Client: The target is trigger factor from an unclassified Marinobacter, possibly just one domain of it: MKVKLKDELTITERVAEAKAKAAEQAREIDHIELTQAEILKLAGELNFEPFLQGVSTNIIRKVFNNQKVEMNLLDLRVVYNPEE

The starting nanobody, numbered sequentially along its chain, is: EVQLLESGGGLVQAGDSLRLSCAASGRTFSINAVGWFRQAPGKEREFVAAIIYRYSLSYYADSVKGRFTISRDNAKNTVYLQMNSLKPEDTAIYYCAATDSSRASRGDYPEGYDYWGQGTQVTVSS

Computed backbone of the complex, before any changes:
């Protein structure tokens, strides 16, 4: 059985869209908060590039250890805050 | 075919700031990423920070996160490392490195980079 789904945007593409929308409104983004599902999706997307596999591994390890993840992506501060 | 030159090192006190520069020349349009590494006497070269041009993605070693900031000025073909709240443990020779390959090894390993500068000394006294 094959299931074909519509393409969905990567996390990077969603950040790019948010950045562009803020710029159209002459507004600045302070930071972007990602959910656990979103930061793990980003980690998977980055893992496809060998150069970024260290970043991907670090994200996954921090999420597994209930630790905050903070990084810059497209010149924006991107944050995952664990829930306790 | 890419040449890298670090500058901005020196002797400072704990708590001070320095900004290192990595100036690139040659075929600079092909550079995909720049990283900073450091090597203290008797230790292995360790990762400090990297910037990946395509994503404007920067990431840092845990030991410098929150204190160091990597940035670039495309017009000058220069990458900077702003080092704040310096500690004696930050004393090392700092190297910038660049790659023009998307198939390189991981960017937090020296093997991920094709071109290297000669290094600039940073000494932080207590």
């Amino acid at each position: 059985m094959k299931v074909k789904l519509k393409d969905e945007l990567t996390i990077t593409e969603r950040v790019a869209e948010a950045k562009a929308k803020a710029a159209e409104q002459a507004r600045e983004i302070d930071h972007i908060e990602l959910t656990q599902a979103e930061i793990l999706k980003l980690a998977g997307e980055l893992n496809f590039e060998p150069f970024l596999q260290g970043v991907s591994t670090n994200i996954i390890r921090k999420v597994f250890n209930n630790q905050k993840v903070e990084m810059n992506l497209l010149d924006l501060r991107v944050v995952y805050n664990p829930e306790e | 075919e890419v040449q890298l030159l670090e500058s901005g090192g020196g002797l400072v006190q704990a708590g001070d700031s320095l900004r290192l520069s990595c100036a690139a020349s040659g075929r600079t349009f092909s550079i995909n990423a720049v990283g900073w590494f450091r090597q203290a006497p008797g230790k292995e070269r360790e990762f400090v920070a990297a910037i990946i041009y395509r994503y404007s993605l920067s990431y840092y070693a845990d030991s410098v996160k929150g204190r160091f900031t990597i940035s670039r000025d495309n017009a000058k073909n220069t990458v900077y490392l702003q080092m704040n709240s310096l500690k004696p443990e930050d004393t090392a020779i700092y190297y910038c490195a660049a790659t023009d390959s998307s198939r390189a090894s991981r960017g937090d390993y020296p093997e991920g980079y094709d071109y290297w500068g000669q290094g600039t000394q940073v000494t932080v006294s207590s």

Consultant: All the structures here are models, so every effect on binding is a prediction rather than a measurement.

Client: With the starting design as the template, what does R54→H in CDR2 do?

Consultant: It is predicted to leave binding about the same. The binder's R54 forms a salt bridge with the target's E49, while the shorter, mostly neutral histidine makes no steady contact. That bridge therefore seems dispensable. The template keeps R54.

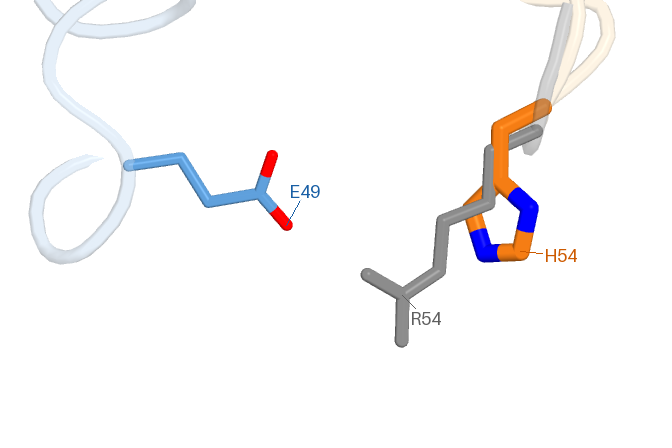
R54→H near the target's E49, with the old side chain in gray, the new one in orange and target residues in blue. Only one of the repeated predictions is pictured each time, with dashes for its possible hydrogen bonds; the text follows the consensus of the predictions, so the two can differ.

Client: What about G112→P in CDR3?

Consultant: This candidate is expected to be a weaker binder. The template's G112 only grazes the target's F51, and with proline the model finds no reliable way to place the nanobody. Proline restricts the backbone and might distort the loop, but that is an inference. The mutation is dropped.

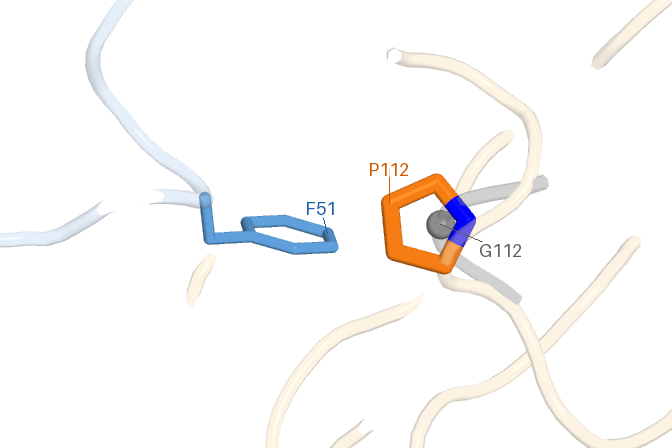
G112→P laid onto the template's pose, with the target's F51.

Client: And G112→L?

Consultant: Leucine is computed to be strongly unfavorable. A hydrophobic side chain might seem a natural partner for the target's F51, yet glycine's light touch gives way to an uncertain binding arrangement. G112 stays.

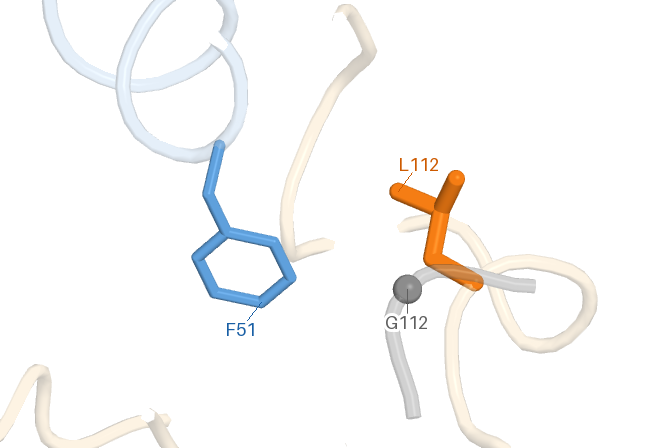
G112→L beside the target's F51.

Client: How does S105→I, also in CDR3, fare?

Consultant: No real change in binding is predicted. Serine only brushes the target's P50 and F51, and isoleucine does likewise. The extra hydrophobic surface apparently finds little to cover, and the template is unchanged.

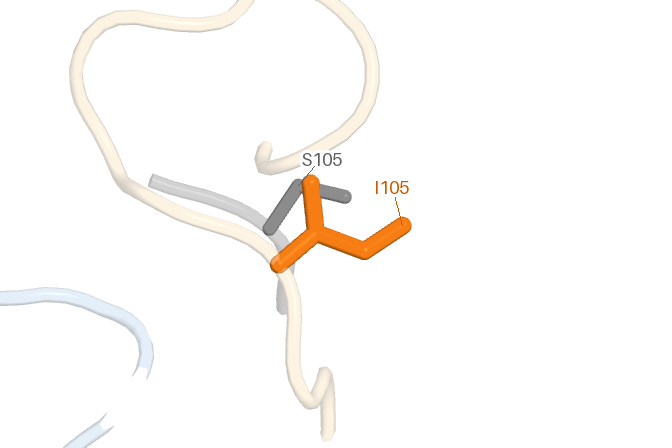
Close-up of S105→I, with no target residue near enough to be drawn.

Client: What happens with I52→L in CDR2?

Consultant: The mutation is computed to be roughly neutral. Both side chains rest against the target's F51 and L52, and the binder's L57 picks up a contact with that same target leucine. This hydrophobic patch seems to accept either shape. The template retains I52.

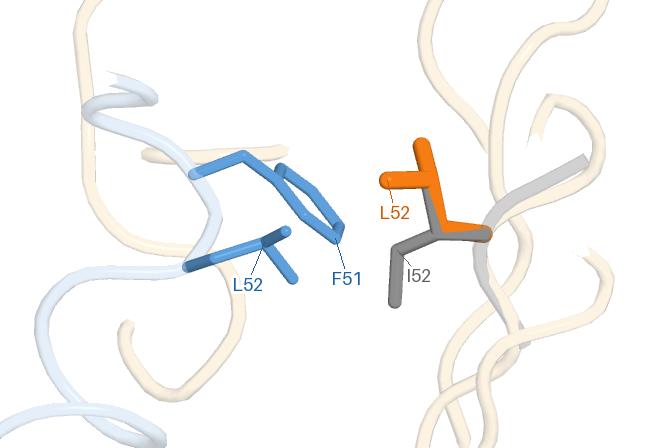
The binder's I52→L with the target's F51 and L52.

Client: What about D108→H in CDR3?

Consultant: It is predicted to impair binding severely. The binder's D108 has only marginal contact with the target's G54, yet histidine leaves the complex without a dependable pose. So faint a contact doesn't explain the loss. D108 remains.

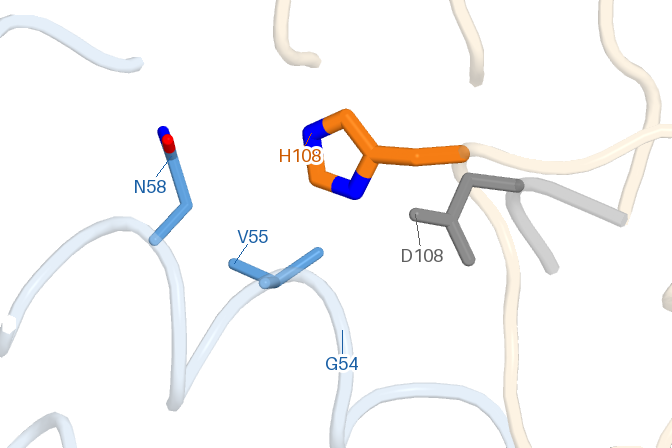
D108→H with the target's G54, V55 and N58.

Client: And G112→I?

Consultant: A weaker binder is expected. Where glycine skims the target's F51, isoleucine gives no trustworthy placement. It branches close to the backbone, which may be awkward in this loop, though the contacts can't confirm that. The template stands.

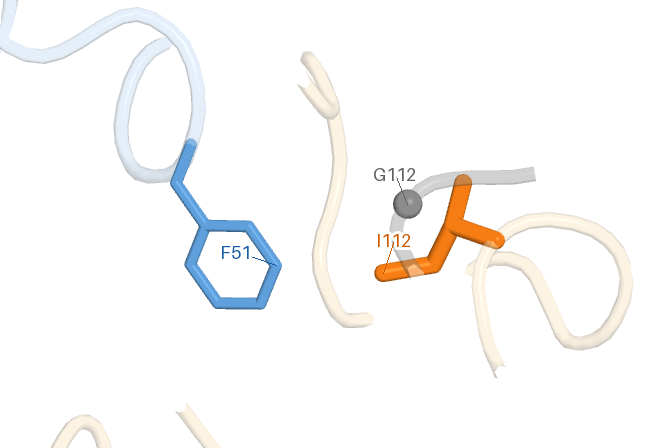
G112→I next to the target's F51.

Client: What does Y59→N in CDR2 do?

Consultant: Predicted binding is essentially unchanged. The binder's tyrosine lies against the target's V55, and the smaller, polar asparagine keeps that contact. An aromatic ring doesn't appear necessary for it in this template. With nothing gained, Y59 stays.

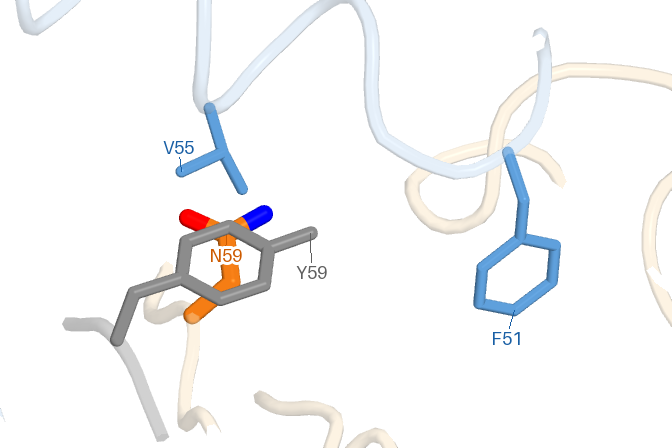
Y59→N with the target's F51 and V55.

Client: How about G112→Y?

Consultant: This candidate is expected to be a much weaker binder. Tyrosine could in principle stack on the target's F51, which glycine scarcely reaches, but no convincing complex emerges. Perhaps the loop cannot accommodate the ring. The mutation is set aside.

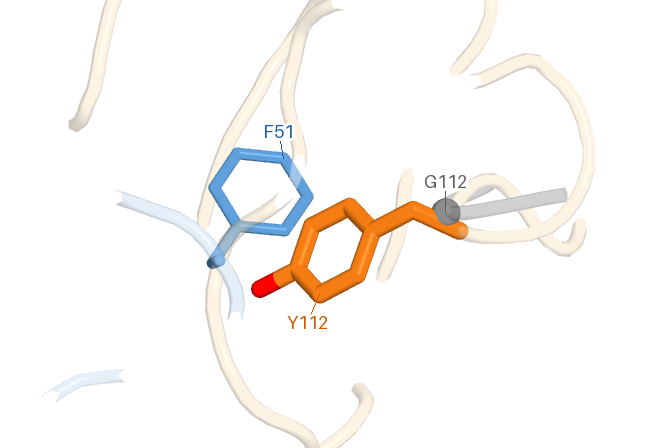
G112→Y overlaid on the template's pose, with the target's F51.

Client: What is the result for D108→T?

Consultant: Threonine is computed to be highly unfavorable. Aspartate's slight contact with the target's G54 gives way to an unsettled pose. Threonine is close to aspartate in size, so bulk alone is an unlikely cause. The template keeps D108.

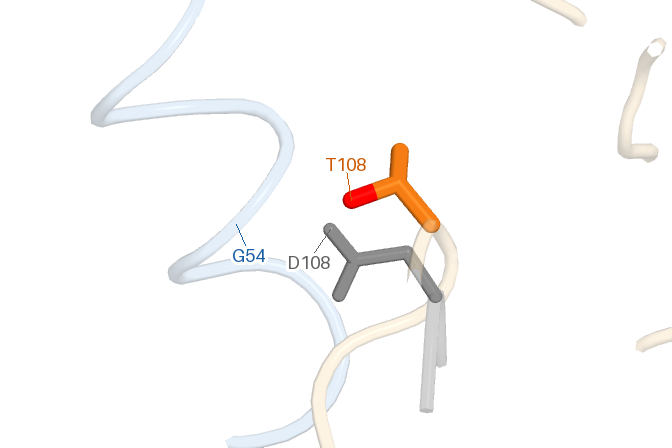
D108→T near the target's G54.

Client: And D108→S?

Consultant: Serine is predicted to impair binding sharply too, and the nanobody again has no reliable position on the target. Histidine, threonine and serine all remove a carboxylate. Since D108 hardly meets the target's G54, I infer that its charge or hydrogen bonding may help shape CDR3. It stays in place.

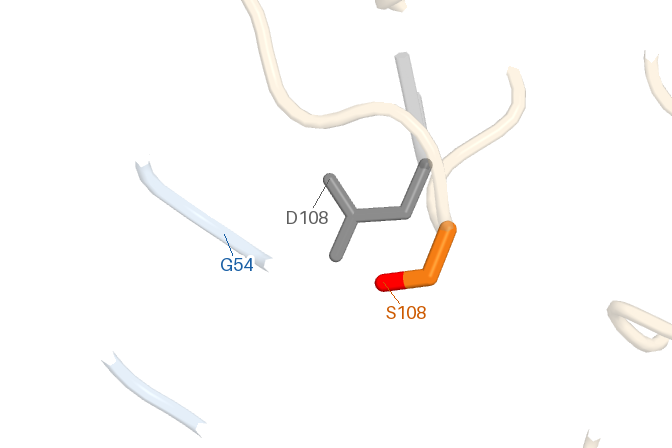
D108→S near the target's G54.

Client: What does Y113→V in CDR3 do?

Consultant: The mutation is computed to be unfavorable. The binder's Y113 presses against the target's F51, whereas with valine the placement becomes uncertain. A short side chain probably cannot replace the ring's broad contact. Y113 is retained.

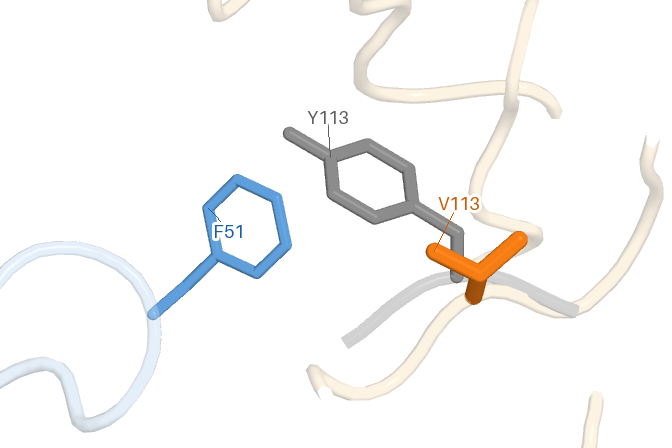
Y113→V laid onto the template's pose, with the target's F51.

Client: And Y113→L?

Consultant: This is also expected to be a weaker binder. Leucine reaches farther than valine, but it likewise yields no secure pose to replace tyrosine's contact with the target's F51. Hydrophobicity alone seems insufficient, so the ring or its hydroxyl may matter. The template is still the starting design.

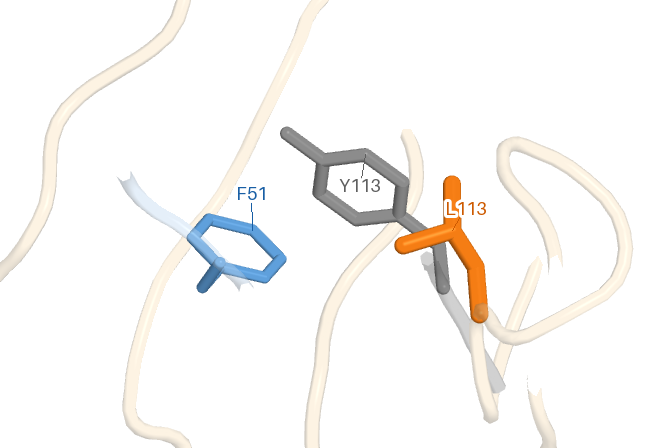
Y113→L overlaid on the template's pose, with the target's F51.

Client: What about G112→D?

Consultant: Aspartate is predicted to improve binding. It packs against the target's F51, which glycine only grazed. Elsewhere, the binder's A104 settles against the target's P50, its S105 forms a backbone hydrogen bond with P50, and its R54 adds packing on the target's E49. In exchange, the binder's R106 leaves the target's Q53, and its G107 loses a backbone bond to F51.

These shifts suggest that CDR3 sits differently. A carboxylate is no obvious partner for phenylalanine, so a short polar side chain may favor a loop shape that proline, leucine, isoleucine and tyrosine do not. This candidate becomes the template.

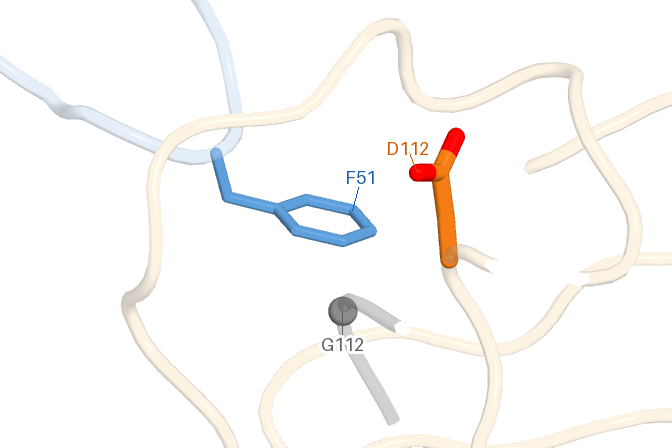
G112→D beside the target's F51.

Client: How does S105→L fare on that template?

Consultant: The mutation is computed to be favorable. Serine here packs on the target's F51 and makes backbone hydrogen bonds with its P50 and G54. Leucine keeps the packing, and its backbone bonds with the target's F51, G54 and V55. The binder's N32 also reaches F51, and its R54 and L57 meet the target's L52. Meanwhile, the binder's I52 loses contact with L52, its R54 stops packing on the target's E49, and its S56 loses a backbone bond to the target's L74.

Leucine plausibly covers more of the F51 ring and seats the loop against this helix. Isoleucine was predicted to be neutral, but that was before G112→D, so either side-chain shape or the changed loop could explain the difference. L105 joins the template.

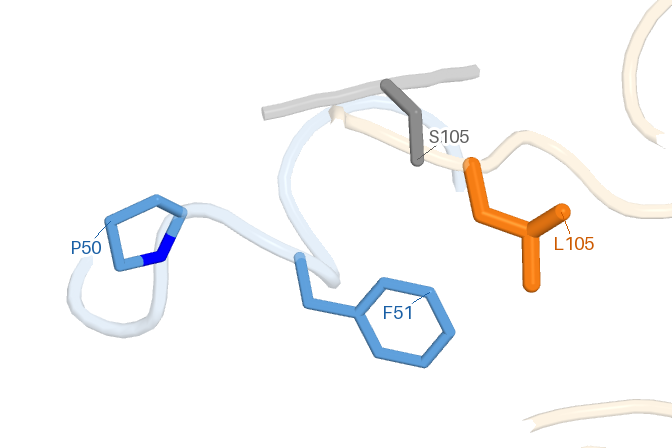
S105→L with the target's P50 and F51.

Client: And Y59→W?

Consultant: A stronger binder is expected. In the current template, the binder's Y59 lies against M71 on a target strand, and tryptophan keeps that partner. The binder's I52 regains the target's L52, while its R54 loses that contact. The broader ring may cover the flexible, nonpolar methionine better, although the contacts alone don't establish it. Asparagine's neutral result came when this position leaned on the target's V55, so the benefit may depend on the new setting. W59 is carried forward.

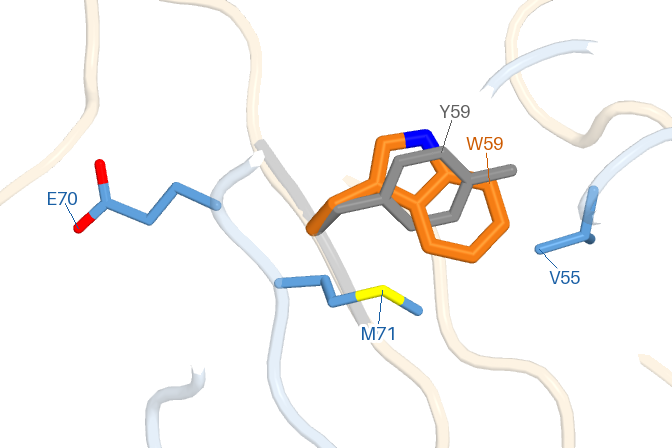
Y59→W with the target's V55, E70 and M71.

Client: Which design is best overall?

Consultant: The one combining G112→D, S105→L and Y59→W. It is expected to be a much stronger binder than the starting design, and its interface is modeled with confidence. Its sequence is: EVQLLESGGGLVQAGDSLRLSCAASGRTFSINAVGWFRQAPGKEREFVAAIIYRYSLSWYADSVKGRFTISRDNAKNTVYLQMNSLKPEDTAIYYCAATDSSRALRGDYPEDYDYWGQGTQVTVSS

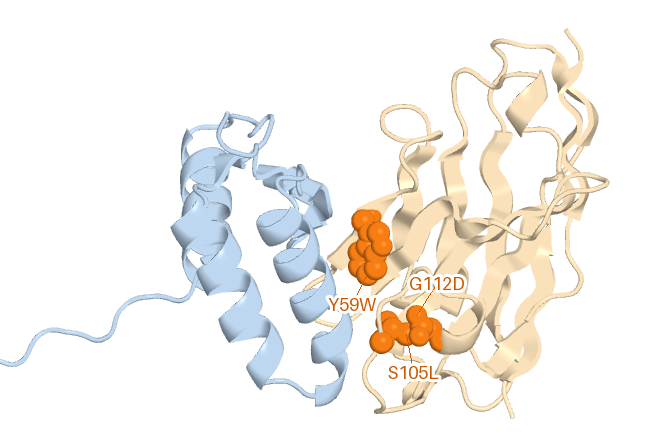
The final complex, with the target in pale blue, the binder in pale orange and side chains that differ from the start as orange spheres.

Client: What does this target want from a binder?

Consultant: The predictions favor close, largely hydrophobic packing around the target's F51 and L52, supplied by the binder's N32, I52, L57 and L105. Leucine suits binder position 105 alongside D112, with its backbone bonding to the target's helix, while position 52 accepts isoleucine or leucine.

CDR2 holds the target's strand and the loop after it. The binder's S58 hydrogen-bonds to N72, S56 to D75, and Y55 to E49 and the backbone of L74. Y55 also spreads its ring over the target's T12, L46, L52 and L73. These three binder residues are never varied, so their importance is inferred from contacts. A large aromatic side chain is favored at binder position 59, against the target's M71. Salt bridges link the binder's K65 to the target's E70 and its R54 to E49, though the latter looks optional in the starting design.

In CDR3, the predictions favor aspartate at 108 and 112 and tyrosine at 113, even though none is a prominent contact in the final model. They argue against removing the carboxylate at 108, putting proline or bulky hydrophobic residues at 112, and swapping Y113 for an aliphatic side chain.